# Substitutions in a nanobody against tellurite resistance protein TerB

The target is tellurite resistance protein TerB from Stackebrandtia endophytica.

Target sequence: MLKGEADKAAELARSIEDAPWTESGALLTAVCGILAEERFEADESPAAIRVFVDEMLQNYADADPPLKPLMCEVAARVALGELQLLKGLDLNDLAIHQMAFMNKIVQDAELSPGEIDELLDDAMTLVEEL

Starting nanobody (numbered sequentially, like the target): QVQLQESGGGLVQAGGSLTLSCAVSGLTRFISAMGWFRQAPGKEREFVAAIRWKGGKTYYTDSVKGRFTISRDNAKNTVFLQMNSLKPEDTAVYYCAARLILSLGLLGLPEGYAYWGQGTQVTVSS

This is the structural model for those sequences.
Amino acid sequence: MLKGEADKAAELARSIEDAPWTESGALLTAVCGILAEERFEADESPAAIRVFVDEMLQNYADADPPLKPLMCEVAARVALGELQLLKGLDLNDLAIHQMAFMNKIVQDAELSPGEIDELLDDAMTLVEEL
Amino acid sequence: QVQLQESGGGLVQAGGSLTLSCAVSGLTRFISAMGWFRQAPGKEREFVAAIRWKGGKTYYTDSVKGRFTISRDNAKNTVFLQMNSLKPEDTAVYYCAARLILSLGLLGLPEGYAYWGQGTQVTVSS
Repeated sequence: MLKGEADKAAELARSIEDAPWTESGALLTAVCGILAEERFEADESPAAIRVFVDEMLQNYADADPPLKPLMCEVAARVALGELQLLKGLDLNDLAIHQMAFMNKIVQDAELSPGEIDELLDDAMTLVEEL
Repeated sequence: QVQLQESGGGLVQAGGSLTLSCAVSGLTRFISAMGWFRQAPGKEREFVAAIRWKGGKTYYTDSVKGRFTISRDNAKNTVFLQMNSLKPEDTAVYYCAARLILSLGLLGLPEGYAYWGQGTQVTVSS
């Protein structure tokens, strides 16, 4: 059952949005980085990223506005450390796609409430280390 | 914070073997890779080997391929460098280093690593 997982992903997104204005982008990027490290540990090739992006687009086919395939790819690659891709982007548009990226992984991994709390704590700690 | 402590250095004759260990503690869940670097007197710190923390993919500088093996004991948060067929040119201080997720810089460059051990001396006599 995915209903409880979707609720938790939404709660995580709200916790990130409630962070101080200037820090919310860094926190979201850190969450995505922690999730991506595990999700792509076996295969972070362009082909594996493409498969994941196709699944994102399918999973959120009803999004309004629709997700942009290139921005989904950028969200994944930034999460995997290609931070140079941030230059010149519309950061609000990136954040929308990062939230979808985060939601997809949280749902697929079926993270428990405790695991989501730990993820947020880890992300806040990571932001301080970077 | 990540804390790193190397051990296993020493004096060995050419052709001999040594195993270096690196104990890793602290915020280990943010580590994306561990590396070994070495520095001979008067030279810059150079890449030796690295291992991805998850997945276990390994990387080596050309001069050590086939002689050195990097590995990890997941249960003990310990990284190893098995050094075989040692040569006098392998004489250096060896450093363990930790790379965090979302780090800039290349895997084979010191700038890609946020935390460093104190180093352990390896001396290979002819």

Every structure and binding effect described here is computed, not measured.

## The three CDR loops

The first mutant is Arg29Tyr + Tyr115Arg, in the nanobody's CDR1 and CDR3. The starting design, our incumbent, has no reliable docking position, so neither old residue has known contacts. Swapped in, the pair impairs predicted binding. The mutant's placement is also uncertain, so contacts cannot explain why.

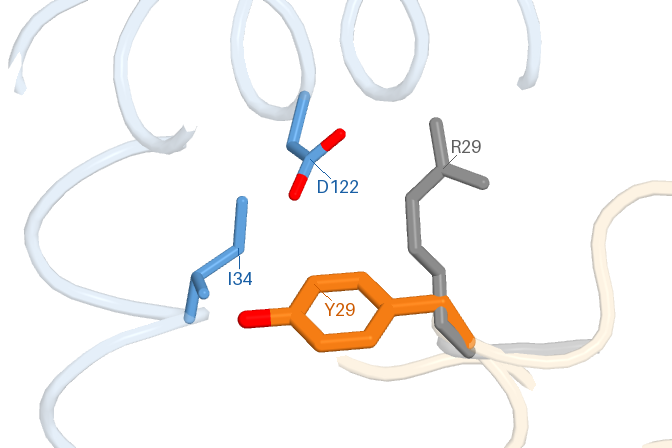
Arg29Tyr near target Ile34 and Asp122, with the old binder laid onto the new pose (old side chain gray, new one orange, target residues blue). These views use one predicted model apiece and draw its polar contacts as dashes; the text counts only contacts that most of the models share.

Arg29Phe + Gly55Arg + Ile101Lys changes one position in each CDR, again with no established contacts. The computed verdict is detrimental. The model still cannot place the nanobody, and the three effects cannot be separated.

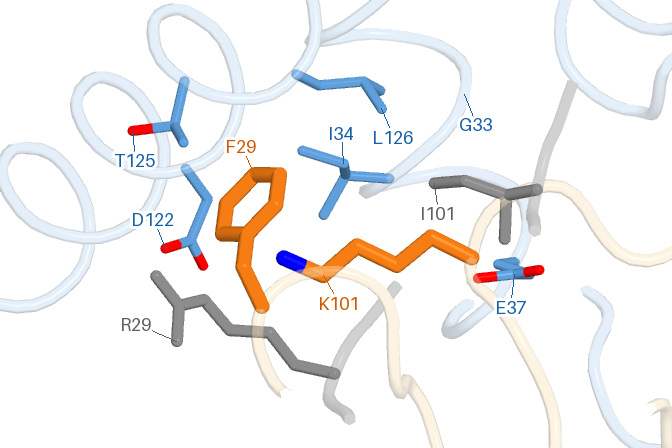
Ile101Lys and Arg29Phe with target Gly33, Ile34, Glu37, Asp122, Thr125 and Leu126.

Ile101Pro alters the same CDR3 isoleucine by itself. Once it is in the sequence, affinity is expected to be lower. Proline restricts the backbone and removes its NH, but without a dependable pose that explanation is only a guess.

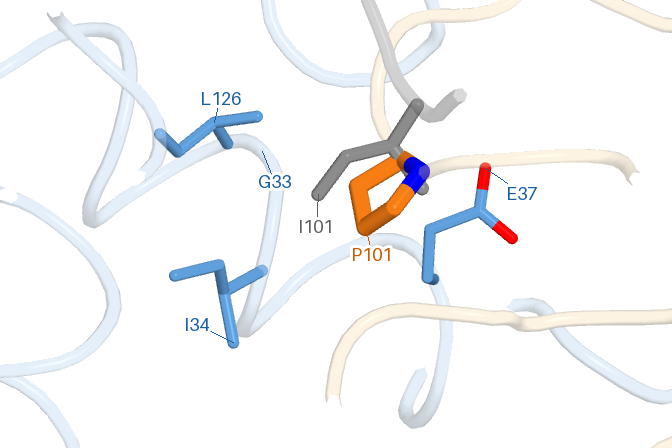
Ile101Pro with target Gly33, Ile34, Glu37 and Leu126.

Phe30Tyr + Lys54Val adds a hydroxyl in CDR1 and removes a positive charge from CDR2, at positions whose partners are still unknown. In their presence, modelled binding appears diminished. No clear arrangement emerges, and the starting design remains the incumbent.

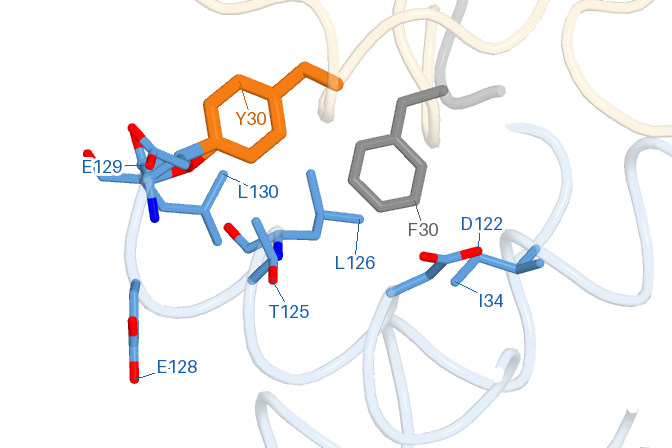
Phe30Tyr with target Ile34, Asp122, Thr125, Leu126 and Glu129.

Leu104Gly removes a CDR3 side chain that has no assignable contacts. Swapped into the incumbent, it greatly boosts predicted binding. The nanobody now docks convincingly, with a backbone-to-backbone hydrogen bond between its Gly104 and Gly81 in a target loop. Losing the leucine's bulk, or gaining glycine's flexibility, probably lets CDR3 settle against the surface. This mutant becomes the incumbent.

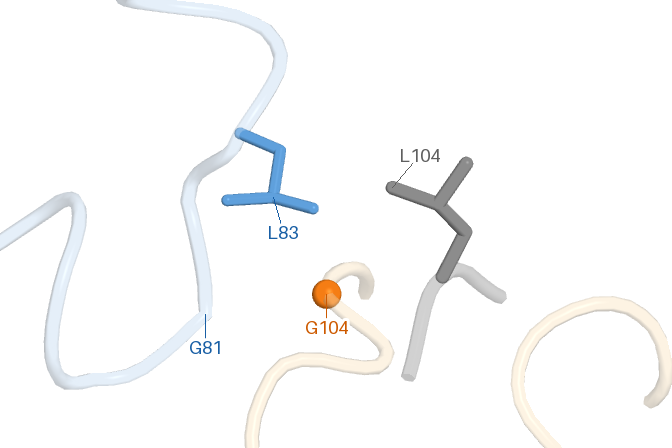
Leu104Gly with target Gly81 and Leu83.

## Contacts along the target's helices

Phe30Tyr returns alone. In the incumbent, the nanobody's Phe30 rests on Asp122, Thr125 and Leu126, in a helix near the target's C-terminus. The computed verdict is strongly detrimental, and the defined pose disappears. Tyrosine adds only a hydroxyl, so the site probably lacks either room for it or a partner to compensate for burying it.

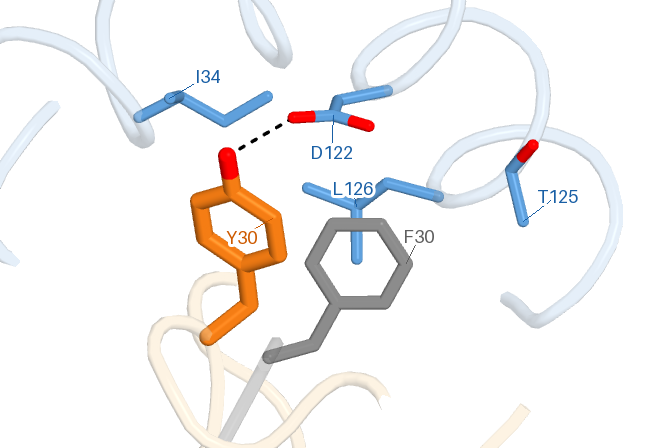
Phe30Tyr with target Ile34, Asp122, Thr125 and Leu126.

Next is Arg52Asn + Lys54Tyr + Ile101Lys. In CDR2, Arg52 forms salt bridges with target Glu37 and Glu44, while Lys54 pairs with Glu38 and lies against Glu41. In CDR3, Ile101 sits on target Gly33, Glu37 and Leu126. With all three substitutions, affinity is expected to be much lower, and the docking becomes unreliable. Removing two positive charges from beside the glutamates could be responsible, as could putting a charge into a largely nonpolar contact.

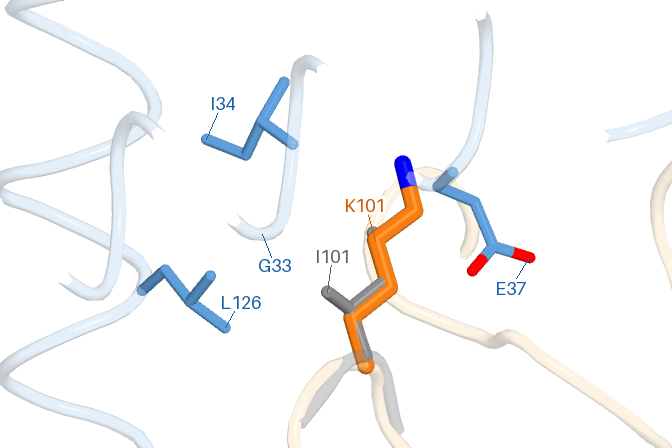
Ile101Lys near target Gly33, Ile34, Glu37 and Leu126, with the mutant laid onto the earlier design's pose.

Phe30Glu puts an acid in place of the ring that covers target Asp122, Thr125 and Leu126. In its presence, modelled binding appears sharply diminished, with no stable placement. Glutamate offers little nonpolar surface to the target's leucine and is probably repelled by Asp122.

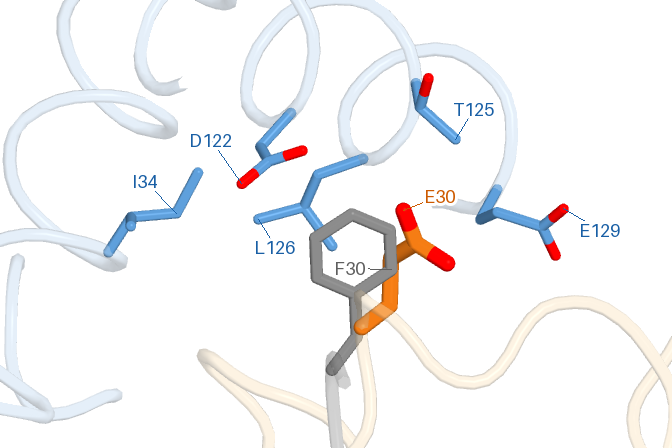
Phe30Glu with target Ile34, Asp122, Thr125, Leu126 and Glu129.

Leu102Lys changes a CDR3 leucine that nestles among target Thr29, Gly33, Ala79 and Leu130. Swapped in, it severely impairs predicted binding, and the model loses track of the pose. Although TerB is acidic overall, these particular residues are uncharged, so a lysine would likely shed its water without finding a counter-charge.

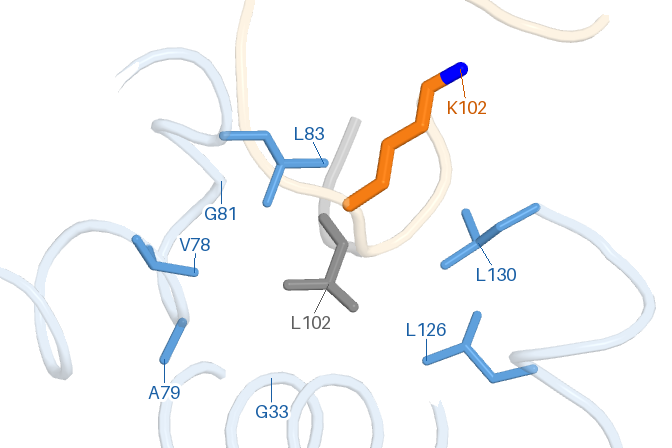
Leu102Lys near target Gly33, Ala79, Leu126 and Leu130, with the mutant laid onto the earlier design's pose.

Phe30Ala trims the contact with target Asp122, Thr125 and Leu126 down to a methyl group. The computed verdict is detrimental, though less so than for tyrosine or glutamate. The pose survives, but Ala30 only grazes Leu126. The nanobody's Leu27 picks up target Thr125, while the Lys54 salt bridge and the Gly104 hydrogen bond are lost. Underfilling this site seems to cost less than placing a polar group in it.

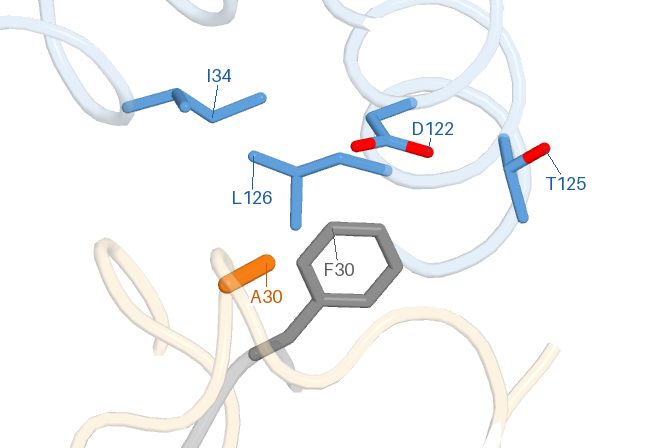
Phe30Ala with target Ile34, Asp122, Thr125 and Leu126.

Phe30Tyr + Leu102Tyr puts tyrosine at two hydrophobic contacts, the first with target Asp122, Thr125 and Leu126, the second with Thr29, Gly33, Ala79 and Leu130. With both in the sequence, affinity is expected to be far lower, and no credible pose remains. Phe30Tyr does that alone, so we learn little about position 102.

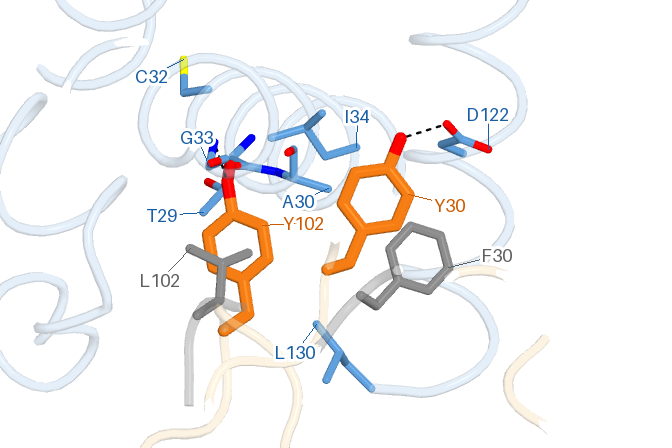
Leu102Tyr and Phe30Tyr with target Thr29, Gly33, Ile34, Asp122 and Leu130.

Ile101Val shortens by one carbon the side chain lying on target Gly33, Glu37 and Leu126. In its presence, modelled binding appears diminished. Valine keeps those partners and adds target Ile34. Elsewhere, the nanobody's Leu27 and Arg29 reach target Thr125 and Asp122 respectively, while Lys54 leaves Glu41. These contacts do not readily explain the drop, though isoleucine may simply fill the space better.

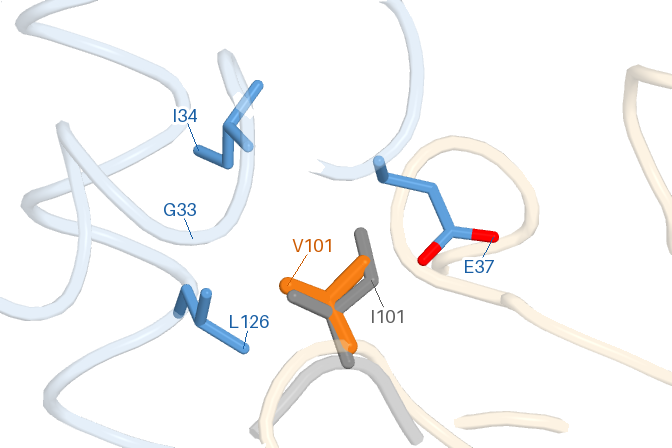
Ile101Val with target Gly33, Ile34, Glu37 and Leu126.

Lys54His + Leu102Tyr changes the lysine that meets target Glu38 and Glu41, along with the leucine in the hollow around target Thr29 and Ala79. Swapped into the incumbent, the pair greatly impairs predicted binding and leaves the docking unresolved. Histidine is mostly neutral and a poor salt-bridge partner, while tyrosine may be too large for the hollow. Either or both could matter.

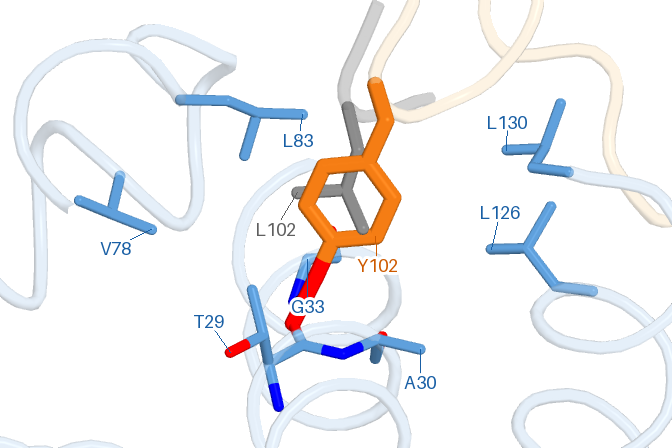
Leu102Tyr with target Thr29, Ala30, Gly33, Val78, Leu126 and Leu130.

Leu100Val + Leu102Ile keeps both CDR3 positions aliphatic. Leu100 only brushes target Glu129, whereas Leu102 contacts Thr29, Gly33, Ala79 and Leu130. The computed verdict is strongly detrimental. Val100 has no persistent partner, and Ile102 retains only Thr29 and Leu130. The nanobody's Arg99 gains a salt bridge to target Glu44, but the hydrogen bonds from Gln1 to target Glu129 and from Gly104 to target Gly81 vanish. Both new side chains branch next to the backbone, which may alter the loop's fit, so hydrophobicity alone seems insufficient.

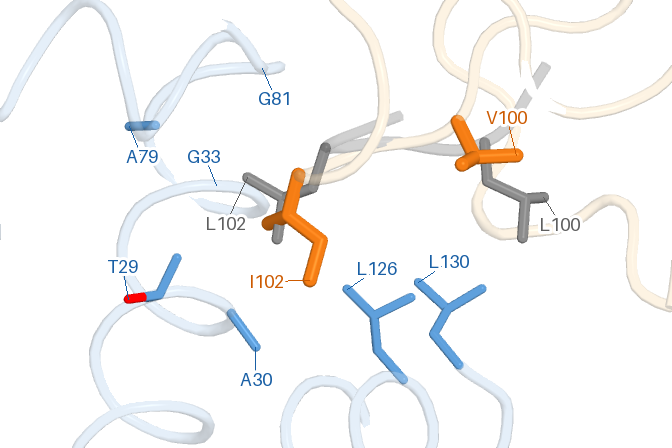
Leu102Ile and Leu100Val with target Thr29, Gly33, Ala79, Gly81, Leu126 and Leu130.

Phe30Leu + Ser103Gly replaces the ring on target Asp122, Thr125 and Leu126, plus a CDR3 serine that lightly touches target Gly81. Once both are in the sequence, affinity is expected to be higher. Leu30 keeps all three partners, and Gly103 skims target Leu80 and Gly81. The nanobody's Leu100 and Leu102 now both reach target Leu126, and Leu27 meets Thr125. The Gly104 hydrogen bond is lost, so it appears dispensable here.

A compact hydrophobe and a more flexible loop may let the leucines gather more closely, although neither substitution is tested alone. Both are carried forward in the new incumbent.

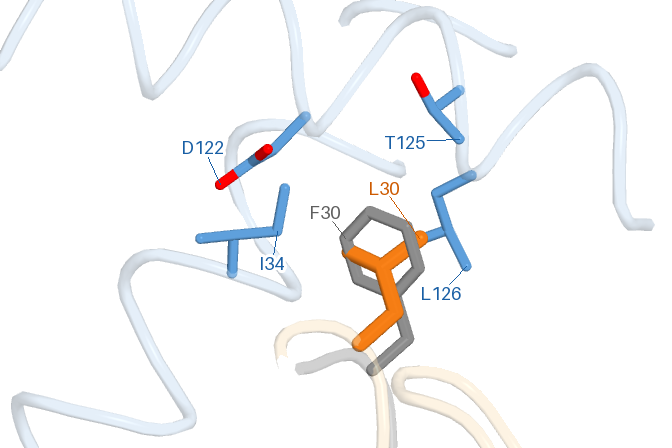
Phe30Leu with target Ile34, Asp122, Thr125 and Leu126.

## The glutamate patch

Arg52Lys + Lys54Arg + Gly105Gln exchanges the two basic CDR2 residues and adds a side chain in CDR3. Beforehand, Arg52 bridges target Glu37 and Glu44, Lys54 pairs with Glu38 and leans on Glu37 and Glu41, and Gly105 makes only glancing contact with Gly81. In the presence of all three, modelled binding appears enhanced.

Lys52 keeps both salt bridges. Arg54 lies against target Glu37, Glu38 and Glu41, though without the earlier salt bridge. Gln105 hydrogen-bonds to the backbone of target Glu44 and rests against that residue and Leu80. New hydrogen bonds also link the nanobody's Ser32 to Glu37 and its Gly55 backbone to Glu41. Adding polar contacts while preserving positive charge plausibly explains the gain, but no single substitution can claim it. This mutant becomes the incumbent.

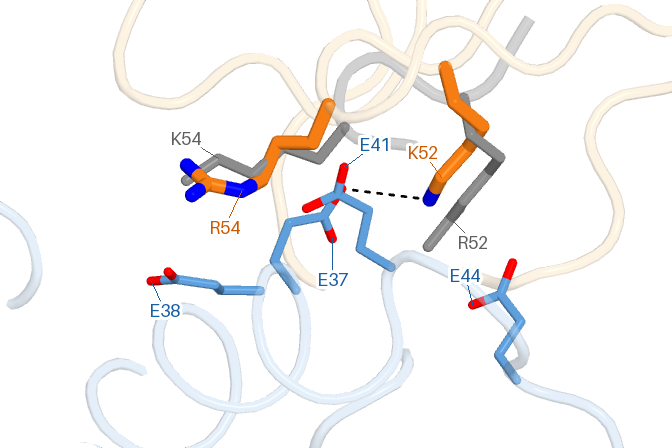
Lys54Arg and Arg52Lys with target Glu37, Glu38, Glu41 and Glu44.

Ser32Arg + Met34Ile changes two CDR1 residues. Ser32 hydrogen-bonds to target Glu37, while Met34 has no consistent contact with TerB. Swapped into the incumbent, the pair boosts predicted binding. Arg32 lies along Glu37 and forms salt bridges with both it and Glu44, while the nanobody's Ile34 still stays clear of the target. The extra charge pairing is the likelier cause, though an indirect effect of the isoleucine on loop shape is possible. Both substitutions are kept.

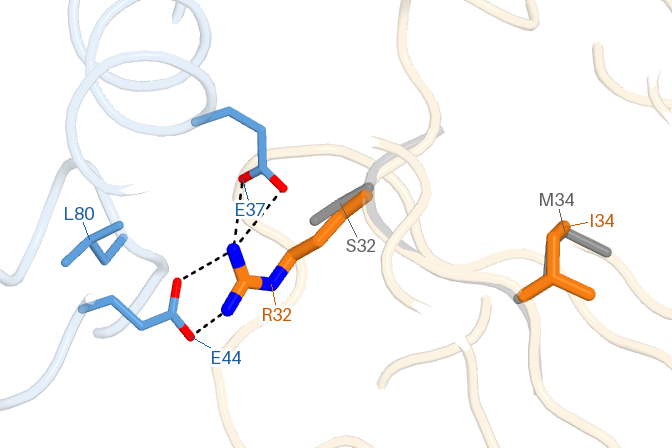
Ser32Arg and Met34Ile with target Glu37, Glu44 and Leu80.

## What TerB wants from a binder

That last mutant is the best design overall, with a confidently modelled interface and far better predicted binding than the start. It carries Phe30Leu + Ser32Arg + Met34Ile + Arg52Lys + Lys54Arg + Ser103Gly + Leu104Gly + Gly105Gln.

Final sequence: QVQLQESGGGLVQAGGSLTLSCAVSGLTRLIRAIGWFRQAPGKEREFVAAIKWRGGKTYYTDSVKGRFTISRDNAKNTVFLQMNSLKPEDTAVYYCAARLILGGQLLGLPEGYAYWGQGTQVTVSS

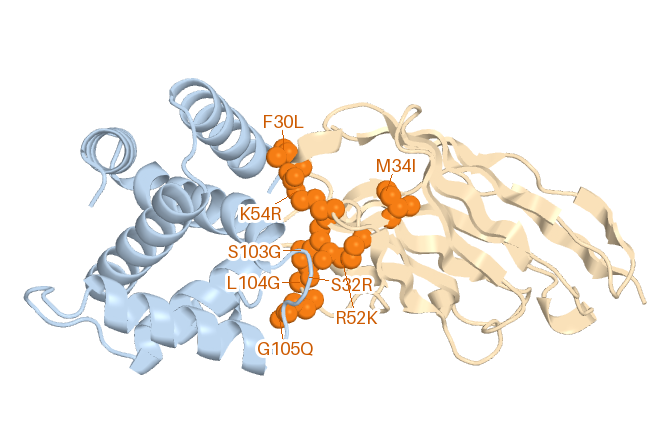
The whole final complex, with the target pale blue, the binder pale orange and the side chains that differ from the start shown as orange spheres.

The predictions favor a well-fitted aliphatic cluster around the target's Leu126, supplied by the nanobody's Leu30, Leu100, Ile101 and Leu102. Position 30 suits a nonpolar side chain big enough to cover target Asp122, Thr125 and Leu126, such as leucine or phenylalanine. Position 101 prefers isoleucine to valine against target Gly33 and Glu37. Position 102 fares best as leucine, reaching target Thr29, Gly33, Ala79 and Leu130.

Beside that cluster, they favor positive side chains at nanobody positions 32, 52 and 54, facing target Glu37, Glu38, Glu41 and Glu44. In CDR3, glycine at 104 gives the clearest single predicted gain, while Gly103 and Gln105 arrive as parts of favorable combinations.

At the edge of the final model, the nanobody's Arg29 pairs with target Glu118 and Asp122, Gln1 and Tyr115 hydrogen-bond to Glu129, and Leu27 rests on Thr125 and Glu129. None of these is tested alone.

The predictions argue against tyrosine, glutamate or alanine at nanobody position 30, lysine at 102 and a return to leucine at 104. Combinations that remove positive charge from CDR2, put tyrosine at 102 or add beta-branching at 100 and 102 also fare badly. On this acidic target, positive charge is favored where it can reach a carboxylate, with the central contacts left nonpolar.